Side-chain replacements in a nanobody against a VapC toxin

The target is a bacterial VapC family toxin from a type II toxin-antitoxin system.

Target sequence: MIVLDASAAIDYLVDGGERGDWVRERLPRGAGLAAPHVIDLEVVSGLRRLLACADVTRRQAENGLTDFGELHLTRYPMTIFLDRIWRLRTMLTPYDAAYVALGEALGSPLLTTDARLQAHGHRAAIVAFPG

Starting nanobody, numbered sequentially along the chain: QVQLQESGGGLVQAGGSLRLSCAASGRTSSLHAMGWFRQAPGKEREFVTAIFGEDDETNYADSVKGRFTISRDNAKNTAYLQMNSLKPEDTAVYYCAGFVSSSRTKPRRKRYWGQGTQVTVSS

All structures and outcomes here come from computational prediction, and none has been measured in an experiment.

Trial 1 changes the nanobody's histidine 32 to tryptophan and proline 107 to asparagine. His32, in CDR1, hydrogen bonds to the backbone of target Ala54 and touches Thr57. Pro107, in CDR3, rests against target Val14, Val56 and Gln60 and shares a backbone hydrogen bond with Gly16. Computed binding goes down sharply, so the starting design remains the template. No reliable binding arrangement emerges. Tryptophan may be too bulky, or the loop may need proline's rigidity.

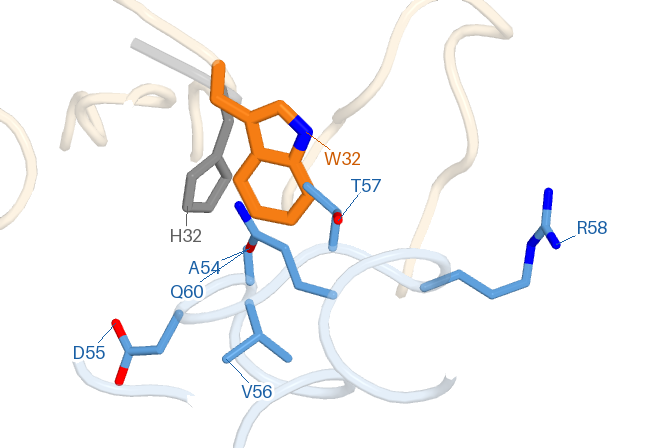
Histidine 32 to tryptophan, overlaid on the template's pose near target Ala54 and Thr57, with the old side chain gray, the new one orange and target residues blue. Each close-up shows one of several predicted models, with close polar atoms joined by dashes; the discussion ignores those that don't recur across predictions.

Trial 2 changes serine 101 to valine and serine 102 to asparagine in CDR3. Ser101 hydrogen bonds to target Gln60, and Ser102 lies against target Gly16. The pair is predicted to be very damaging, and the nanobody cannot be placed with confidence. Valine has no hydroxyl to offer Gln60, which is one possible cause.

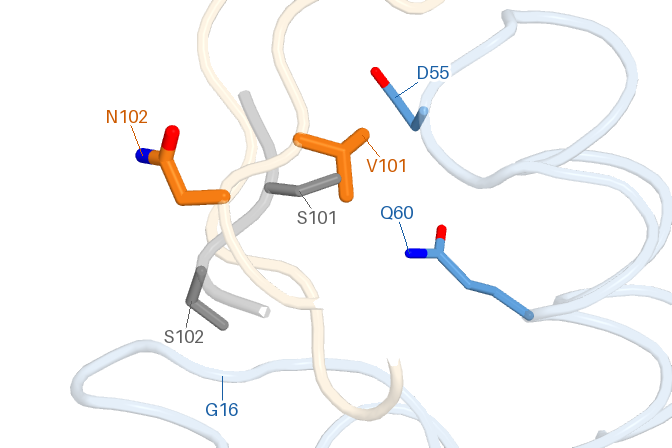
Serine 101 to valine and serine 102 to asparagine, with target Gly16, Asp55 and Gln60.

Trial 3 changes arginine 104 to aspartate and lysine 106 to tyrosine, also in CDR3. Arg104 only grazes target Arg59 and Gln60. Lys106 hydrogen bonds to the backbone of target Leu13 and touches Gly16 and the similarly charged Arg24. Predicted binding is essentially unchanged, and the template is kept. Asp104 forms a salt bridge with target Arg59 and a backbone hydrogen bond to Asn63, while Tyr106 lies against target Leu13 and Arg24. Losses elsewhere, including the salt bridge from nanobody Arg109 to target Asp11, may offset the better charge match.

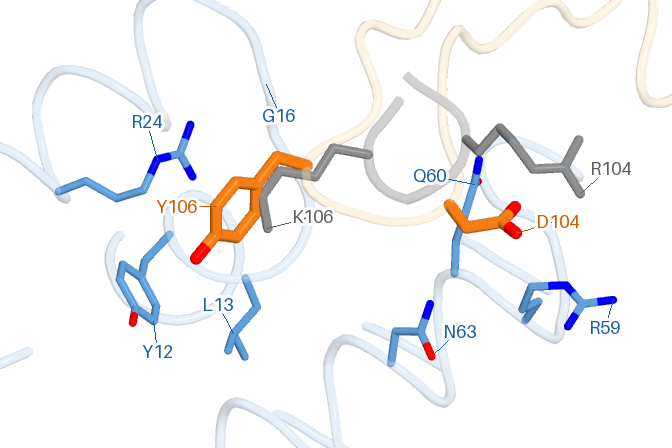
Arginine 104 to aspartate and lysine 106 to tyrosine, with target Leu13, Arg24, Arg59 and Asn63.

Trial 4 pairs lysine 106 to tyrosine with proline 107 to histidine, altering neighbors that both contact target Gly16. Predicted binding is greatly reduced, leaving no dependable model of the complex. Since Tyr106 is tolerated alongside Asp104, suspicion falls on the loss of proline, whose ring may hold the backbone in position against the target.

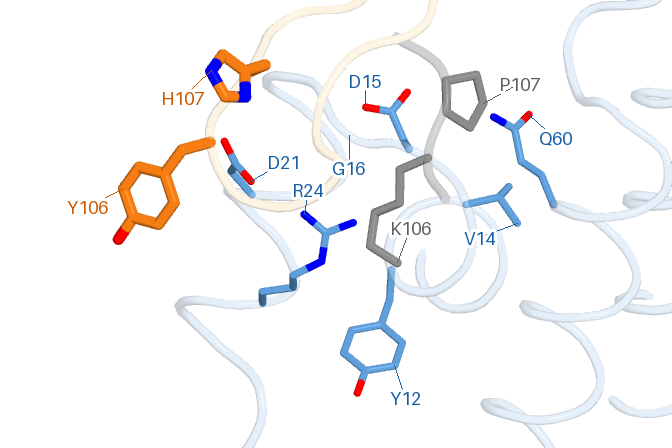
Lysine 106 to tyrosine and proline 107 to histidine, overlaid on the template's pose near target Val14, Gly16 and Arg24.

Trial 5 changes phenylalanine 99 to lysine and serine 101 to valine. In the template's CDR3, Phe99 leans on target Ala54 and Ser101 bonds to target Gln60. These replacements are predicted to impair binding severely, and the nanobody's position becomes uncertain. Val101 is shared with trial 2 and may be responsible, although a charge at position 99 could also be costly.

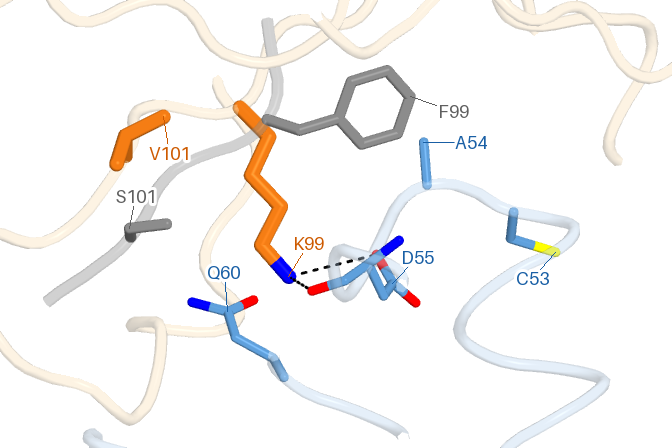
Phenylalanine 99 to lysine and serine 101 to valine, with target Ala54, Asp55 and Gln60.

Trial 6 moves to CDR2, changing phenylalanine 52 to methionine and aspartate 55 to glutamate. Phe52 covers target Leu51, Ala54 and Thr57, and the nanobody's Asp55 forms a salt bridge with target Arg58. Computed binding falls steeply, with no trustworthy pose to inspect. Both replacements keep the general chemistry of the old residue, which suggests that shape or reach matters: methionine lacks a flat ring, and glutamate holds its charge farther out.

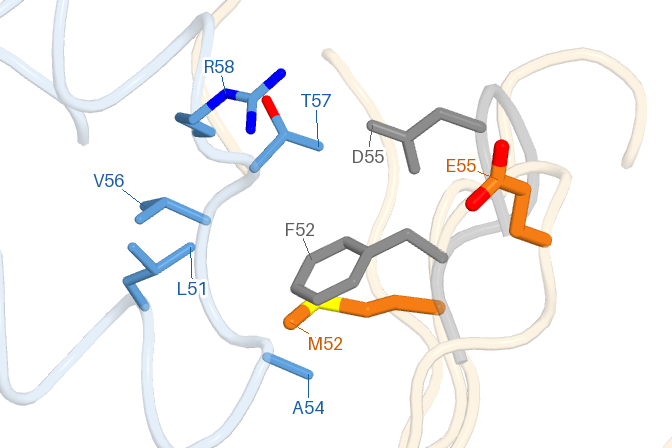
Phenylalanine 52 to methionine and aspartate 55 to glutamate, with target Leu51, Ala54, Thr57 and Arg58.

Trial 7 changes serine 102 to threonine and arginine 104 to aspartate. Ser102 touches target Gly16, while Arg104 sits loosely beside target Arg59 and Gln60. Computed binding goes up, and this variant becomes the template. Thr102 has no persistent target contact, but Asp104 again makes a salt bridge with target Arg59 and a backbone hydrogen bond to Asn63. Nanobody Asn59 also gains a hydrogen bond to the backbone of target Ala52. Facing Arg59 with an opposite charge plausibly helps. However, the same aspartate brings no net gain in trial 3, so the accompanying replacement appears to matter.

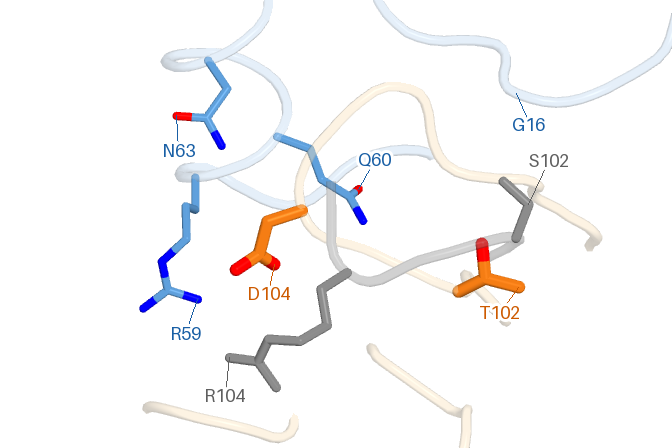
Serine 102 to threonine and arginine 104 to aspartate, with target Gly16, Arg59 and Asn63.

Trial 8 changes proline 107 to alanine and arginine 109 to lysine. Pro107 now contacts target Val14, Gly16 and Gln60, while Arg109, farther along CDR3, hydrogen bonds to the backbone of target Val14 and touches Val56. The combination is predicted to be highly damaging and yields no convincing complex. Alanine frees a backbone that proline restrains, and lysine keeps the charge without arginine's broad hydrogen bonding group. Either loss could matter.

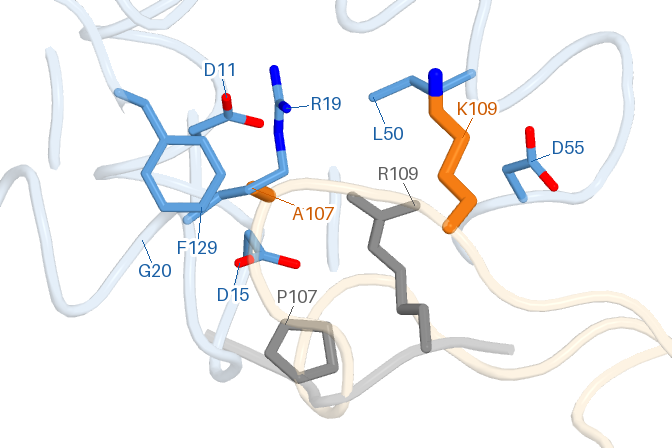
Proline 107 to alanine and arginine 109 to lysine, overlaid on the template's pose near target Asp11, Asp15 and Asp55.

Trial 9 changes phenylalanine 52 to leucine and proline 107 to tyrosine. Phe52 sits on the target patch around Leu51, and Pro107 lies against target Val14 and Gln60. Predicted binding drops far below the template's, and no pose is well supported. Leucine may cover its patch poorly, or tyrosine may not fit where the compact proline sits.

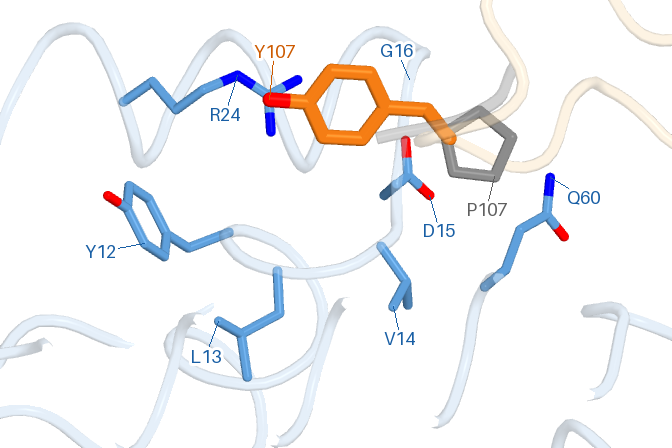
Proline 107 to tyrosine, with target Val14, Gly16 and Gln60.

Trial 10 changes phenylalanine 99 to asparagine and threonine 105 to asparagine in CDR3. Phe99 touches target Cys53 and Ala54, and Thr105 touches target Asn63. The pair is predicted to be advantageous, and both replacements enter the template. Asn99 hydrogen bonds to the backbone of target Ala54, whereas Asn105 only brushes target Asn63 and Asp67. Nanobody Arg109 gains a salt bridge with target Asp55, and nanobody Arg111 a hydrogen bond to the backbone of target Cys53. A target helix ends here, and helix ends expose backbone groups, so a small amide may suit the site better than a nonpolar ring. The contribution of each asparagine is not isolated.

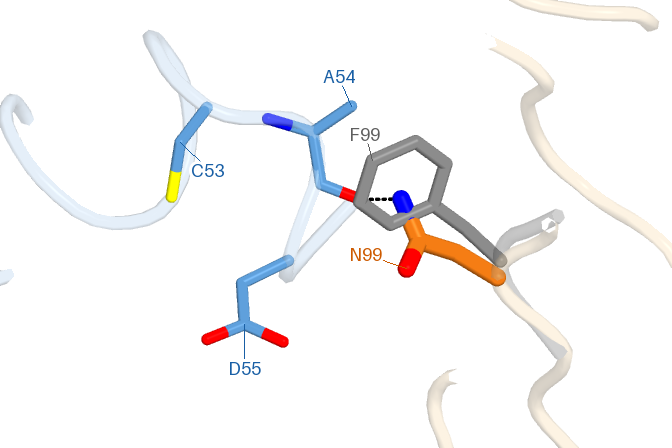
Phenylalanine 99 to asparagine, with target Cys53, Ala54 and Asp55.

Trial 11 changes phenylalanine 52 to glycine and arginine 109 to glutamine. Phe52 still covers target Leu51, Ala54 and Thr57, while Arg109 now bridges target Asp15 and Asp55 and bonds to the Val14 backbone. Computed binding goes down by a wide margin, and the complex cannot be modelled reliably. Glycine removes the nonpolar surface and glutamine the positive charge, so important anchors are probably lost.

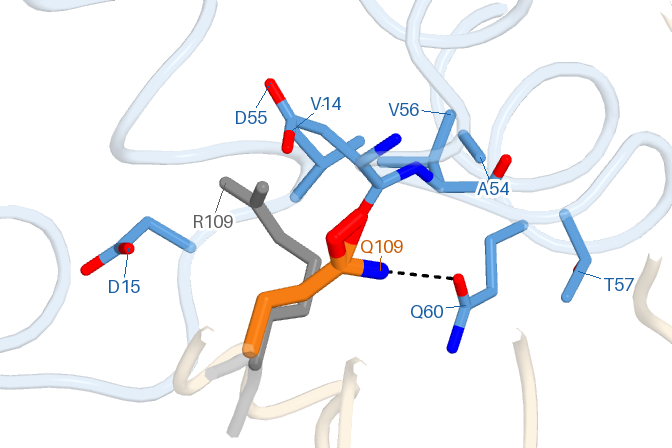
Arginine 109 to glutamine, with target Val14, Asp15 and Asp55.

Trial 12 changes serine 101 to glycine and arginine 108 to isoleucine in CDR3. Ser101 bonds to target Gln60, and Arg108 lies along target Gly16 and Gly17. Predicted binding is strongly reduced. Gly101 makes no lasting contact, Ile108 hardly reaches the glycines, and nanobody Ser103 loses its backbone hydrogen bond to target Gln60. Glycine, like valine earlier, lacks serine's hydroxyl, while branched isoleucine may follow the target loop less easily than arginine.

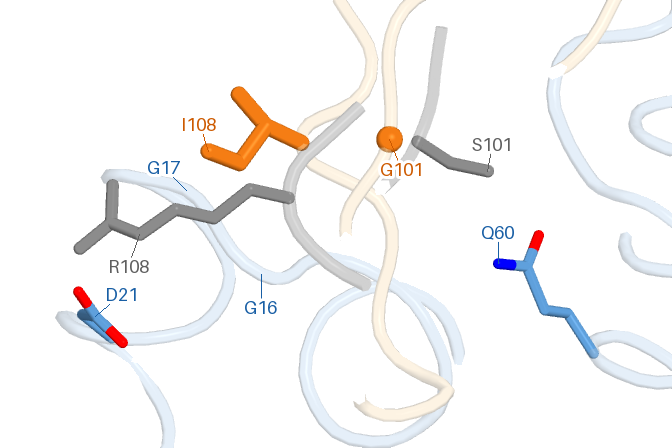
Serine 101 to glycine and arginine 108 to isoleucine, with target Gly16, Gly17 and Gln60.

Trial 13 changes asparagine 59 to tryptophan and asparagine 105 to leucine. Asn59, in CDR2, hydrogen bonds to the backbones of target Leu51 and Ala52, and Asn105 skims target Asn63 and Asp67. The replacements are predicted to impair binding greatly. Trp59 rests on target Arg48, Leu51 and Ala52, and Leu105 on target Arg59 and Asn63. Yet the Asn59 hydrogen bonds disappear, as does the salt bridge from nanobody Glu54 to target Arg59. Added nonpolar contact apparently does not repay these polar losses.

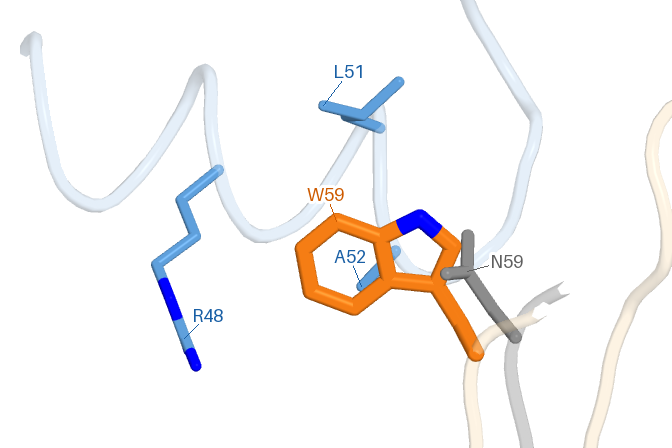
Asparagine 59 to tryptophan, with target Arg48, Leu51 and Ala52.

Trial 14 changes asparagine 105 to threonine and arginine 108 to glutamate. Asn105 is lightly engaged near target Asn63, and Arg108 contacts target Gly16 and Gly17. Computed binding goes down heavily. Both new side chains make only glancing contact, and nanobody Arg109 loses its bond to the backbone of target Val14. Because earlier templates carry Thr105, glutamate is the likelier cause, perhaps through lost packing and repulsion from nearby target Asp21.

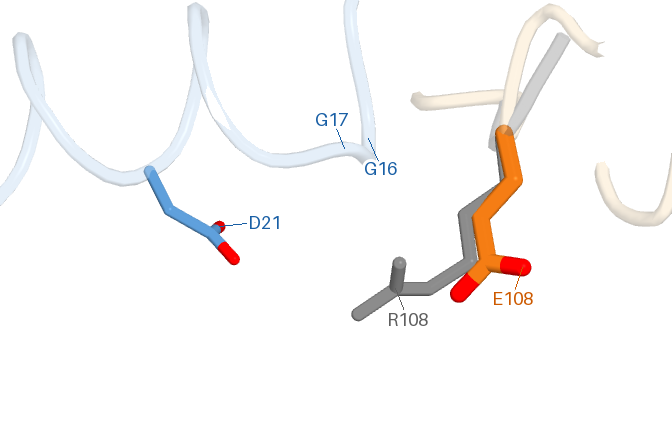
Arginine 108 to glutamate, with target Gly16, Gly17 and Asp21.

Trial 15 changes lysine 106 to serine and proline 107 to asparagine. Both old residues share backbone hydrogen bonds with target Gly16. Lys106 also touches target Arg24 and forms a salt bridge with Asp67. A large loss of binding is predicted, with no credible placement of the nanobody. Serine cannot replace the salt bridge, and removing proline may again loosen the loop.

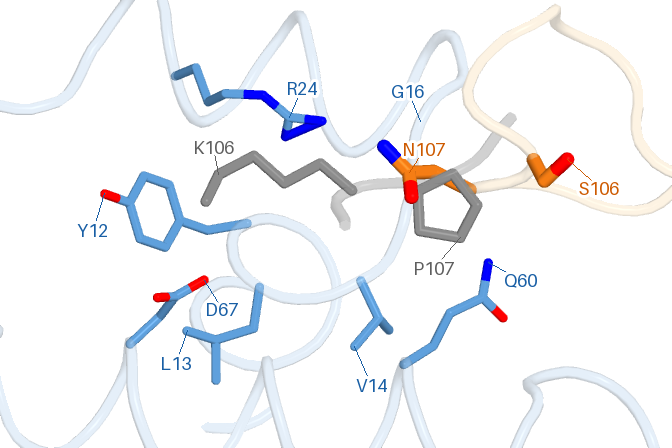
Lysine 106 to serine and proline 107 to asparagine, with target Gly16, Arg24, Gln60 and Asp67.

Trial 16 changes phenylalanine 52 to leucine and serine 103 to aspartate. Phe52 spans target Leu51, Ala54 and Thr57, and the backbone of Ser103, in CDR3, bonds to target Gln60. Predicted binding is much reduced. The nanobody shifts, Leu52 keeps only target Ala54, and Asp103 finds no stable partner. Nanobody His32 also loses its bond to the target Ala54 backbone. As in the other trials at position 52, the aromatic ring may be needed to seat the nanobody, though aspartate could contribute to the shift.

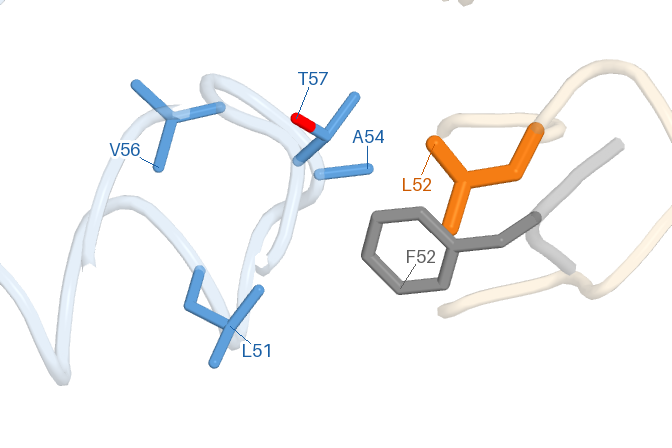
Phenylalanine 52 to leucine, with target Leu51, Ala54 and Thr57.

Trial 17 changes asparagine 105 to aspartate and arginine 108 to tyrosine. Asn105 sits at the edge of target Asn63 and Asp67, and Arg108 runs beside target Gly16 and Gly17. This pair is predicted to be severely damaging. Asp105 scarcely meets the target, Tyr108 retains only target Gly17, and nanobody Ser101 loses its bond to target Gln60. Adding a negative charge and removing a positive one may both be unfavorable near the target's acidic residues.

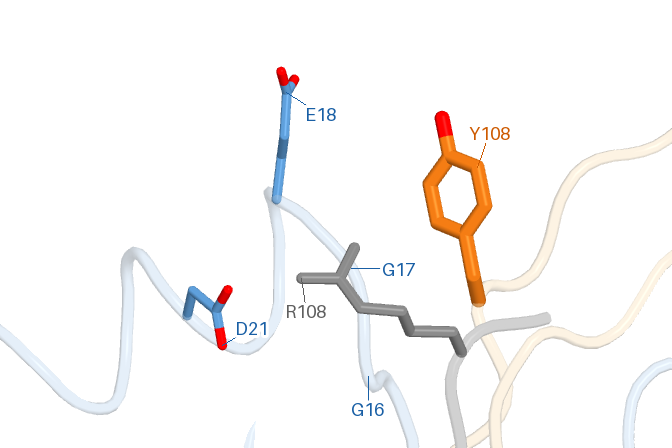
Arginine 108 to tyrosine, with target Gly16, Gly17, Glu18 and Asp21.

The best design is the template from trial 10, which carries phenylalanine 99 to asparagine, serine 102 to threonine, arginine 104 to aspartate and threonine 105 to asparagine. Its predicted binding is greatly improved over the start, and its interface is modelled with confidence.

Final sequence: QVQLQESGGGLVQAGGSLRLSCAASGRTSSLHAMGWFRQAPGKEREFVTAIFGEDDETNYADSVKGRFTISRDNAKNTAYLQMNSLKPEDTAVYYCAGNVSTSDNKPRRKRYWGQGTQVTVSS

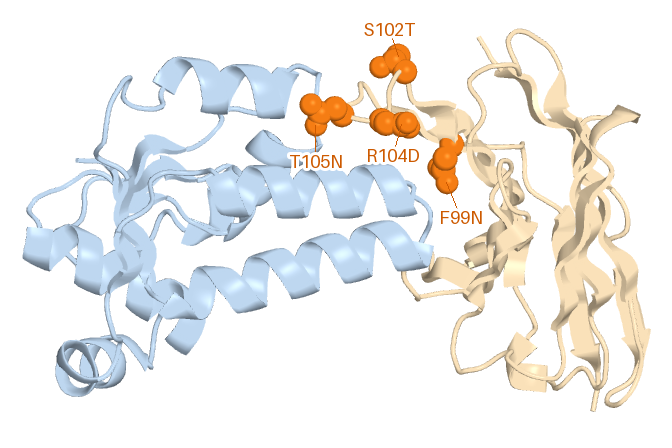
The final complex, with the target pale blue, the nanobody pale orange and the side chains that differ from the start as orange spheres.

Around the target's helix end and loop from Leu51 to Thr57, the predictions favor aromatic packing from nanobody Phe52 and framework Phe47, together with polar side chains that bond to the target backbone: His32, Asn59, Asn99 and Arg111. Along the target loop from Val14 to Gly17, they favor a rigid Pro107 flanked by long, positive side chains. Of these, Lys106 pairs with target Asp67, Arg108 lies on the glycines, and Arg109 bridges target Asp15 and Asp55. Target Arg59 is best matched by acidic residues at nanobody positions 54 and 104, and target Gln60 by a small hydroxyl side chain at 101.

The predictions disfavor variants that give up Phe52, Ser101, Pro107, Arg108 or Arg109, even for a similar residue, and those that trade the hydrogen bonds of Asn59 for bulk. Because every trial makes two replacements, these preferences are inferences, best supported where a pattern recurs with different partners, as it does for Phe52 and Pro107.